Client: Which surface of the target does this nanobody cover?

Consultant: The target is a DUF1499 domain-containing protein from Thermoactinomycetaceae, and the nanobody lies across several strands and their neighboring loops, where hydrophobic and charged side chains mingle. All structures and binding changes here are computed, not measured.

Client: Here is the target sequence: MSGMKRFFSGITETGEHAAETDLKTHYYRARAAEAGERLLQLPKQNPSFKLIHYDQERGEVMFEYKNALGLTHDIVVTIFSITPIRSAVDIHAAIRGRIFDFGWNRKIVRLIYAHLNQTLTTESGA

And the starting nanobody, numbered sequentially rather than by an antibody scheme: DVQLQASGGGSVQAGGSLRLSCVASQNESYPPIMGWYRQVPGSQRERVALILLGSADYAGSVEGRFTISRDNAKNSIYLQMNNLKPEDSAVYYCRAGIRDSYWGQGTQVTVSS

Structure prediction before any mutation:
């Protein structure tokens, strides 16, 4: 296991088996379309996010995020329909360029989940 | 639903190069996350490279030797593999997104010493 390389990776991703709770997949009592709709409002709440594209059929919302040093991150939020009224959300964030992230990606993940947690009902994972 | 077909494998001596290709059949939406994985018999598949829009990440064992790239017009990704080593021998697969369970047929890469 190359933990040091993951530590300095330019990409941070969430998943069911992530060691850290804030990087685990989050679940919501919401239709996938509703979760997508809430994500579309995120740039109004935080102008560091810029909406690039929303693919409702695939459940993918794409943002750019400009961090405090003016560096750009690419972000894909993936929404999975678990049932018609229950969705899972995963996030991938990547700092643009060949530079170390130094924790900005994790901050971005937390910001996105905080927005969803404030606007949707959270649920336990499967 | 995205159909993926990996190709470009073959046999090469250590130090050689190969270029793998993966074509996605869906043209209605741009798959923002794509990746290359490999599997040696008796082992779990491991991710070799990930491309997220314009940003790439690599497994440490291939950093500096492999390059993932994307051609949006052709809905394709590529894996340029340079300075190949025998431990790179595996079946290579491509994947779109993180929830697509269809791996399709892989392409065999064999590197002889």
């Amino acid at each position: 296991m190359s933990g040091m390389k993951r530590f300095f990776s330019g990409i941070t991703e969430t998943g069911e088996h992530a060691a850290e709770t804030d990087l685990k997949t989050h679940y919501y009592r919401a239709r996938a379309a509703e979760a997508g709709e809430r994500l579309l409002q995120l740039p109004k709440q935080n102008p560091s996010f810029k909406l690039i594209h929303y693919d409702q059929e695939r459940g993918e919302v794409m943002f750019e995020y400009k961090n405090a040093l003016g560096l750009t991150h690419d972000i894909v939020v993936t929404i999975f329909s678990i049932t018609p009224i229950r969705s899972a959300v995963d996030i991938h964030a990547a700092i643009r360029g060949r530079i170390f992230d130094f924790g900005w990606n994790r901050k971005i993940v937390r910001l996105i989940y905080a927005h969803l947690n404030q606007t949707l009902t959270t649920e336990s994972g499967a | 639903d995205v159909q993926l077909q990996a190709s470009g494998g073959g046999s090469v001596q250590a130090g050689g190069s190969l270029r793998l290709s993966c074509v996605a059949s869906q043209n209605e939406s741009y798959p923002p996350i794509m990746g290359w994985y490999r599997q040696v018999p008796g082992s779990q598949r491991e991710r070799v490279a990930l491309i997220l829009l314009g940003s790439a990440d690599y497994a440490g064992s291939v950093e500096g030797r492999f390059t993932i790239s994307r051609d949006n017009a052709k809905n394709s990704i590529y894996l340029q593999m340079n300075n190949l080593k025998p431990e790179d021998s595996a079946v290579y697969y491509c994947r779109a997104g993180i929830r697509d369970s269809y791996w399709g047929q892989g392409t065999q890469v064999t590197v002889s010493s």

What does the binder change Ser55Phe do in CDR2?

Consultant: It is expected to hurt badly. Ser55 hydrogen-bonds to the target's Asp74, and with phenylalanine no reliable pose emerges. The ring cannot replace that bond and is probably too bulky.

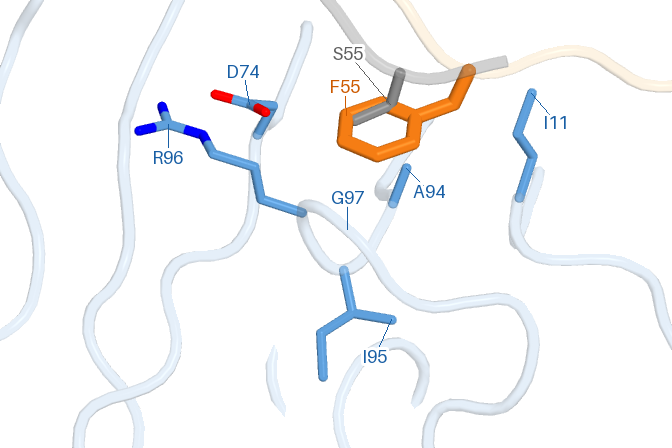
Ser55Phe near the target's Asp74, Ala94 and Arg96, with the old side chain gray, the new one orange and target residues blue. Each close-up shows one of several predicted models, with close polar atoms joined by dashes; the text follows the consensus of the predictions, so the two can differ.

Client: And Gly54Phe, next door?

Consultant: That is predicted to be tolerated, without gain. Glycine only grazes the target's Asp74, and the ring merely brushes Asp74 and Arg96, so it seems to find little to pack against.

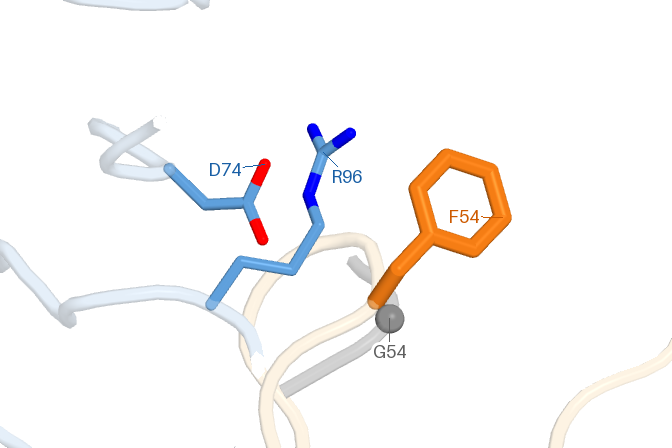
Gly54Phe beside the target's Asp74 and Arg96.

Client: What about Arg99Gly in CDR3?

Consultant: It comes out far behind in the prediction. Arg99 rests against the target's Phe80, and without that side chain the binder has no dependable placement. Arginine's long reach may help anchor the loop.

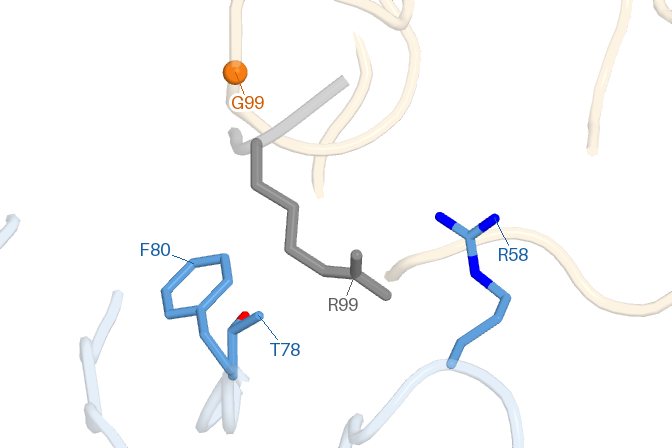
Arg99Gly laid onto the earlier pose, near the target's Arg58, Thr78 and Phe80.

Client: How does Asp57Phe fare in CDR2?

Consultant: It comes out level in the prediction. Aspartate hydrogen-bonds to the target's Ser9 and touches Ile11, while phenylalanine packs against Ser9, Gly10, Ile11 and Ala94. The wider packing may just offset the lost bond.

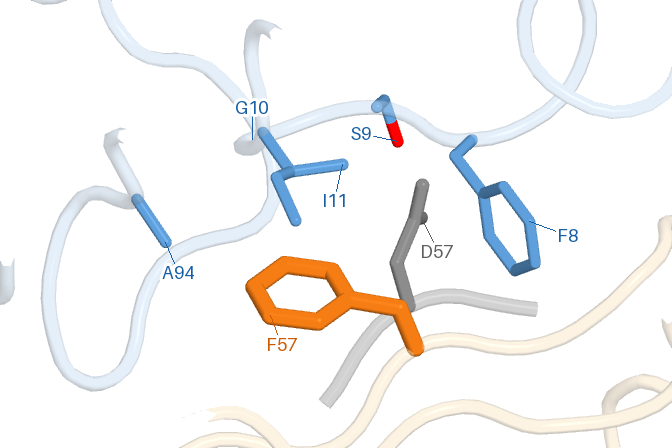
Asp57Phe with the target's Ser9, Gly10, Ile11 and Ala94.

Client: Ser55Arg would put a positive charge near the target's Asp74. What happens?

Consultant: It is predicted to be very damaging. Serine's hydrogen bond gives way to no credible pose at all. As with phenylalanine, size may be the trouble, whatever the charge. The starting design remains the running best.

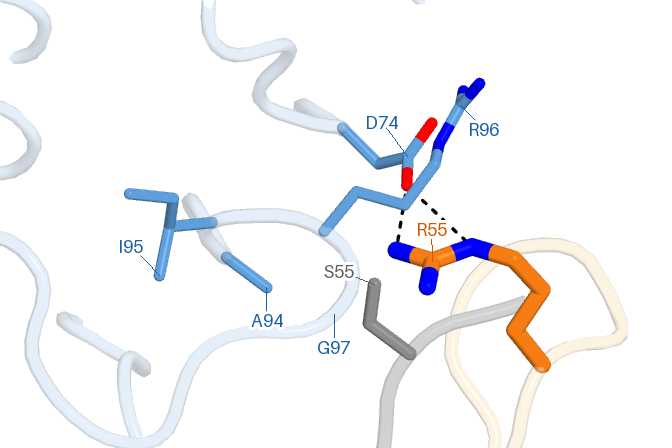
Ser55Arg near the target's Asp74, Ala94 and Arg96.

Client: What does Tyr30Phe do in CDR1?

Consultant: It is computed to be strongly favorable and becomes the running best. Neither ring touches the target consistently, so direct contacts don't explain it. Elsewhere, the binder's Ala96 gains a backbone hydrogen bond to the target's Arg58, while contacts with the target's Asp55, Glu60 and Asp74 are lost. Removing the hydroxyl may change how the loop settles.

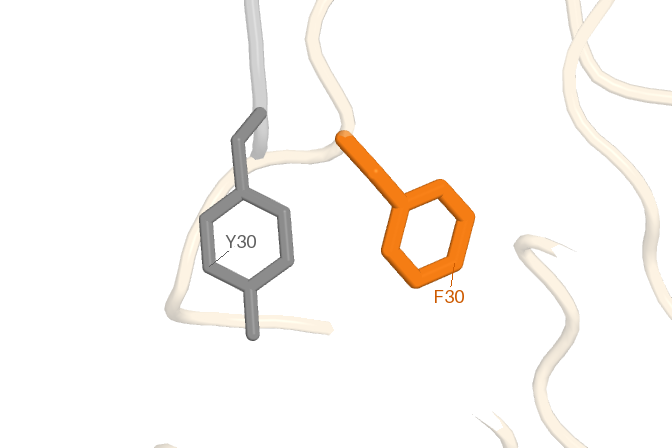
Tyr30Phe, with no target residue close enough to be drawn.

Client: With Phe30 kept, what about Pro32Arg in the same loop?

Consultant: It is expected to hurt severely. Proline sits on the target's Met62 and Val76, whereas the arginine variant has no trustworthy pose. A long, charged side chain probably suits that hydrophobic patch poorly, and proline's rigidity may matter too.

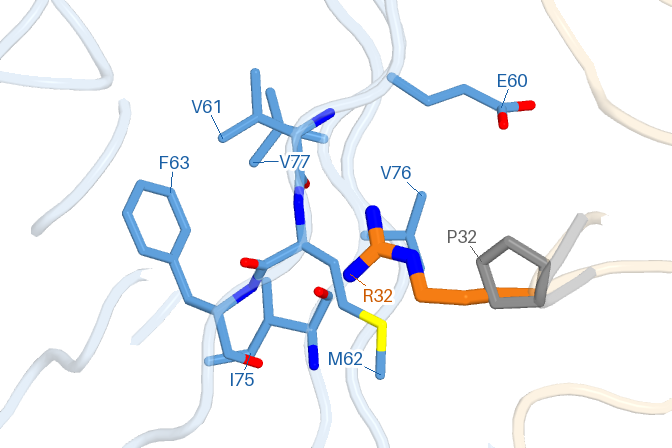
Pro32Arg laid onto the earlier pose, near the target's Glu60, Met62 and Val76.

Client: And its neighbor, with Ile33Ser?

Consultant: That comes out behind in the prediction. Isoleucine packs against the target's Val76 and His92, but serine holds no lasting contact, and the pose shifts. Serine may be too small and polar to support this part of the interface.

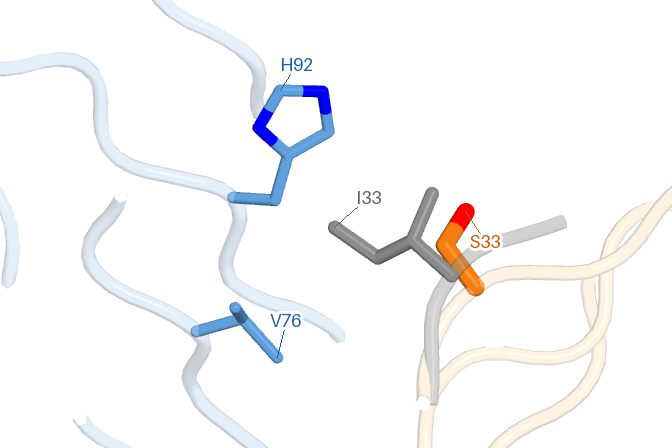
Ile33Ser by the target's Val76 and His92.

Client: What if it is Ile33Leu instead?

Consultant: The change is computed to be neutral. Leucine leaves Val76 and only skims His92. The pose shifts, trading some contacts for hydrogen bonds from the binder's Ser29 to the target's Asp55 and Arg58. Set beside serine, this suggests that hydrophobic bulk matters more than the exact contacts.

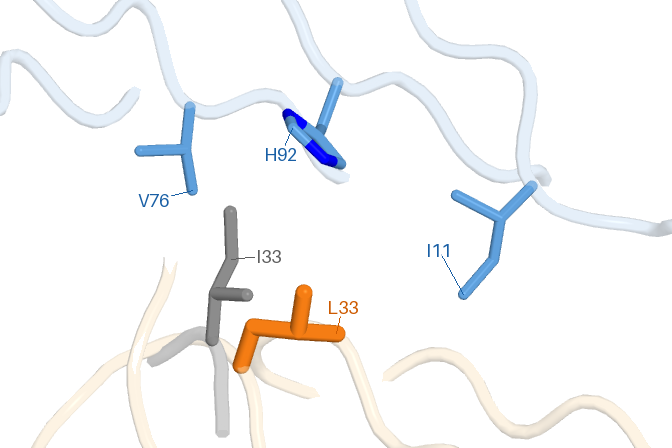
Ile33Leu near the target's Ile11, Val76 and His92.

Client: How do Pro31Phe, Ile33Leu and Gly54Lys do together?

Consultant: The variant is predicted to be advantageous, and all three carry into the new running best. Phe31 lies against the target's Arg58, as proline did, and Leu33 again skims His92. Where glycine had no stable contact, Lys54 makes a backbone hydrogen bond to the target's Asp74 and leans on Arg96 despite their like charges. The pose shifts, bringing the binder's Phe30 onto the target's Met62. Leu33 alone was neutral, but no single change can take the credit.

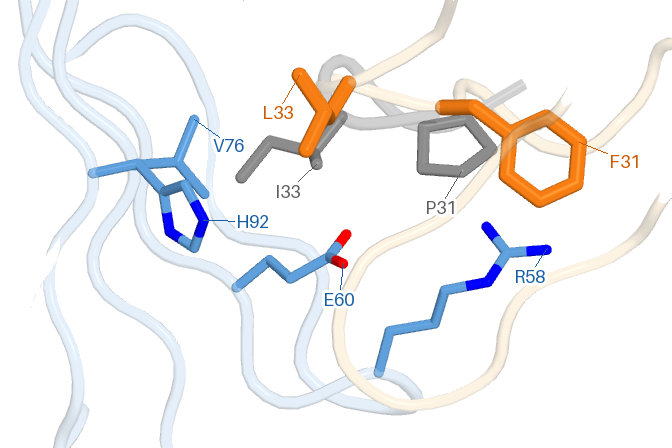
Ile33Leu and Pro31Phe with the target's Arg58, Glu60, Val76 and His92.

Client: On that design, what does Asp57Val do?

Consultant: It is expected to help, and Val57 joins the running best. Both residues pack against the target's Gly10 and Ile11, with aspartate no longer bonding to Ser9 in this pose. A compact hydrophobic group plausibly suits that spot better than a charge, although the larger phenylalanine brought no gain earlier.

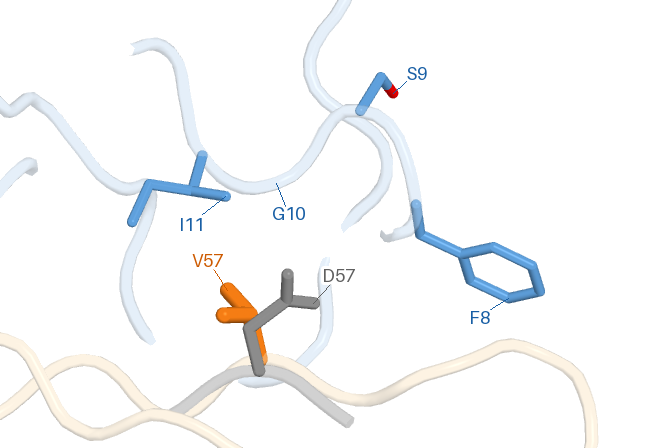
Asp57Val beside the target's Ser9, Gly10 and Ile11.

Client: Lys54Asn removes the positive charge near the target's Arg96. What is the result?

Consultant: It comes out even in the prediction. Asparagine keeps the backbone bond to Asp74 and the packing on Arg96. Any relief from repulsion may be offset as the binder's Tyr58 and Thr67 let go of the target's Arg98. Lys54 stays.

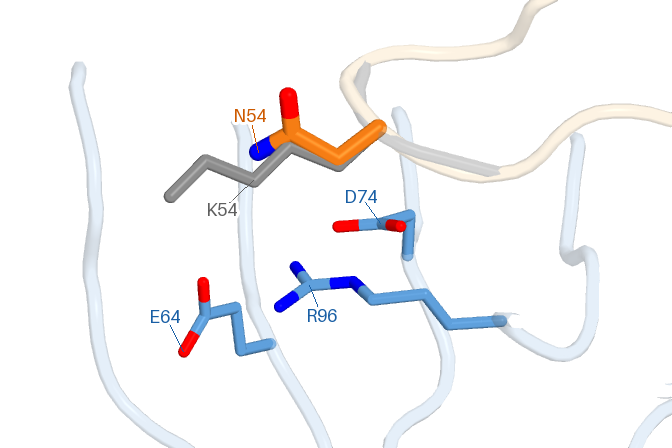
Lys54Asn near the target's Glu64, Asp74 and Arg96.

Client: What about combining Phe31Leu, Ser55Gly and Arg99Gly?

Consultant: Together they are computed to be highly unfavorable, and no convincing pose remains. In the running best, Phe31 touches the target's Arg58, and Ser55 hydrogen-bonds to Asp74 and the backbone of Ala94 and Arg96. Arg99 bonds to the backbone of Glu57, Arg58 and Ile79 while packing on Arg58 and Phe80. Arg99Gly alone was very damaging earlier, so it could suffice, but the others may contribute.

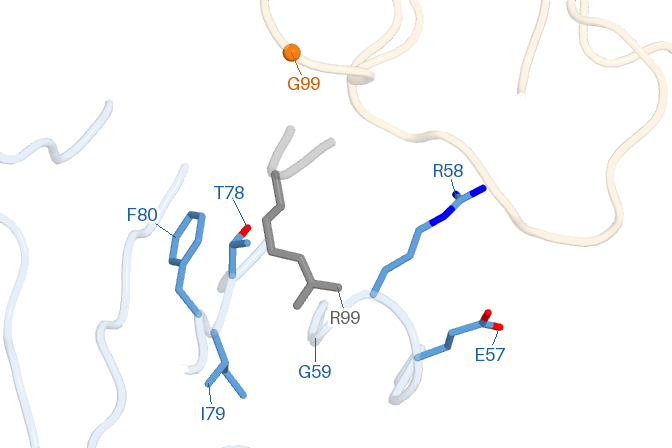
Arg99Gly laid onto the earlier pose, near the target's Glu57, Arg58, Ile79 and Phe80.

Client: How does Leu53Trp fare in CDR2?

Consultant: It is predicted to be tolerated but no better, so leucine stays. Leucine covers the target's Met62, Asp74 and Val76. Tryptophan gives up Val76, reaches Ile52 and hydrogen-bonds to Glu64, while the binder's contacts with the target's Arg98 fall away. The gains and losses seem to cancel.

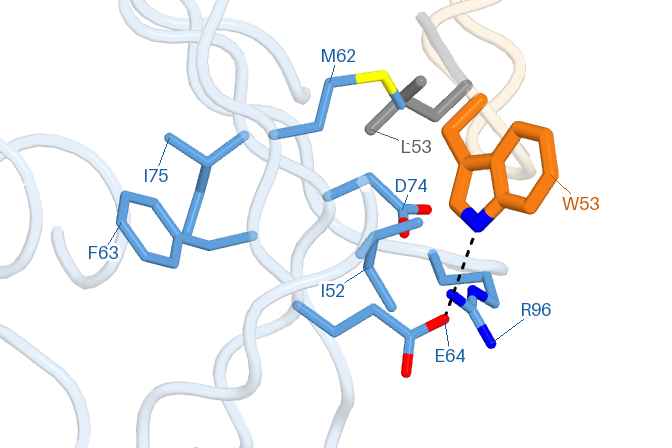
Leu53Trp among the target's Ile52, Met62, Glu64 and Asp74.

Client: And Lys54Arg?

Consultant: It is expected to make little difference, and lysine is kept. Arginine retains the backbone bond to the target's Asp74, the packing on Arg96 and the charge repulsion. A backbone bond needs no particular side chain, which may explain this position's tolerance.

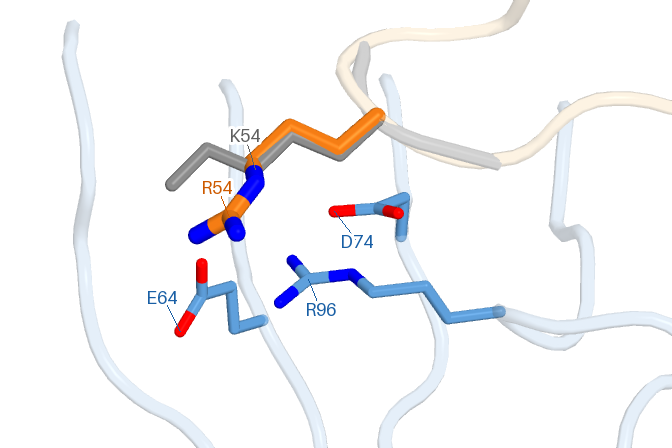
Lys54Arg near the target's Glu64, Asp74 and Arg96.

Client: What does Ser55Gly do by itself?

Consultant: It is predicted to be damaging. Glycine keeps the backbone bond to the target's Asp74 but loses the hydroxyl's bonds to Asp74, Ala94 and Arg96. A pose survives, unlike with phenylalanine or arginine on the starting design, so the site seems to need both a small size and a hydroxyl.

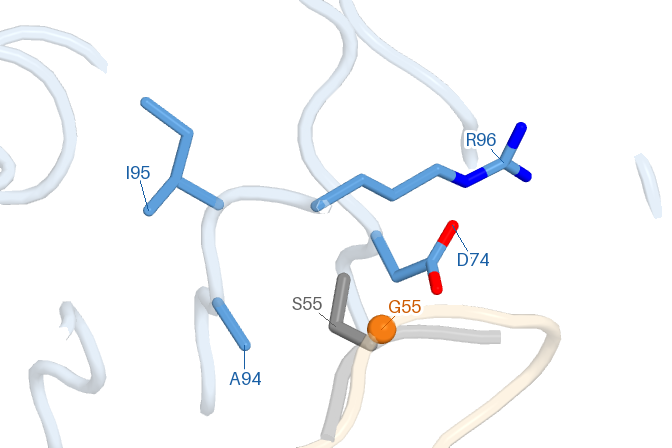
Ser55Gly with the target's Asp74, Ala94 and Arg96.

Client: What about Phe31Asp, Leu53Ile and Arg99Asn as a set?

Consultant: That variant comes out far behind in the prediction. The binder adopts a different pose, with Asp31 off the target's Arg58 and Ile53 trading leucine's packing for a backbone bond to Glu60. Asn99 loses arginine's network and just grazes the target's Ser9 and Ile11. Losing Arg99 is a plausible cause, though the changes aren't separated.

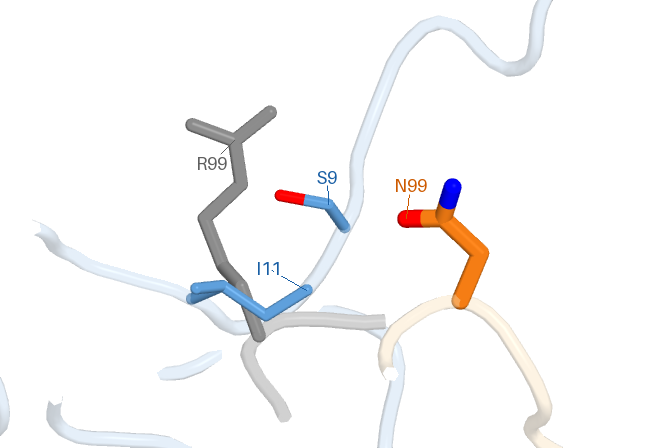
Arg99Asn with the old binder laid onto the new pose, near the target's Ser9 and Ile11.

Client: And Leu50Asp, Leu53Trp and Ser55Val, all in CDR2?

Consultant: The combination is expected to hurt greatly. Asp50, like leucine, hardly reaches the target's Ile11, and Trp53 again packs on Ile52, Met62 and Asp74. Val55 touches Asp74, Ala94, Ile95 and Arg96 but makes none of serine's hydrogen bonds. The binder's framework Arg47 also loses its salt bridge to the target's Glu13. Trp53 alone was tolerated, so suspicion falls on the missing hydroxyl, the new charge at 50, or both.

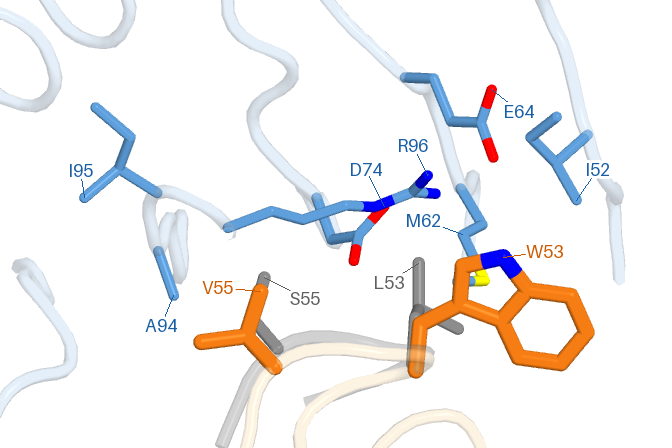
Ser55Val and Leu53Trp near the target's Met62, Asp74, Ala94 and Arg96.

Client: Which design is best overall?

Consultant: The one carrying Tyr30Phe, Pro31Phe, Ile33Leu, Gly54Lys and Asp57Val. It comes out far ahead of the start in the prediction, with a confidently modelled interface.

Its sequence is: DVQLQASGGGSVQAGGSLRLSCVASQNESFFPLMGWYRQVPGSQRERVALILLKSAVYAGSVEGRFTISRDNAKNSIYLQMNNLKPEDSAVYYCRAGIRDSYWGQGTQVTVSS

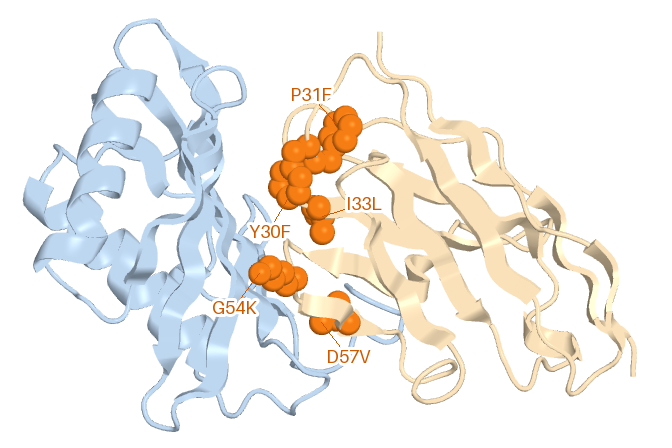
The final complex, with the target pale blue, the binder pale orange and the side chains that differ from the start as orange spheres.

Client: So what does this target want from a binder?

Consultant: The predictions favor two polar anchors around a hydrophobic center. The binder's Ser55 fits a small hydroxyl among the target's Asp74, Ala94 and Arg96, and its Arg99 reaches the target's backbone around Arg58 while resting on Phe80. Between them, the binder's Pro32, Leu52, Leu53 and Ile98 cover the surface around the target's Met62, Val76 and His92.

They also favor phenylalanine over tyrosine at binder position 30, isoleucine or leucine at 33, and valine at 57, against the target's Ile11. Position 54 accepts varied side chains, and 53 has room for tryptophan. The changes they argue against are enlarging Ser55 or removing its hydroxyl, shortening Arg99, putting arginine at 32, and shrinking 33 to serine.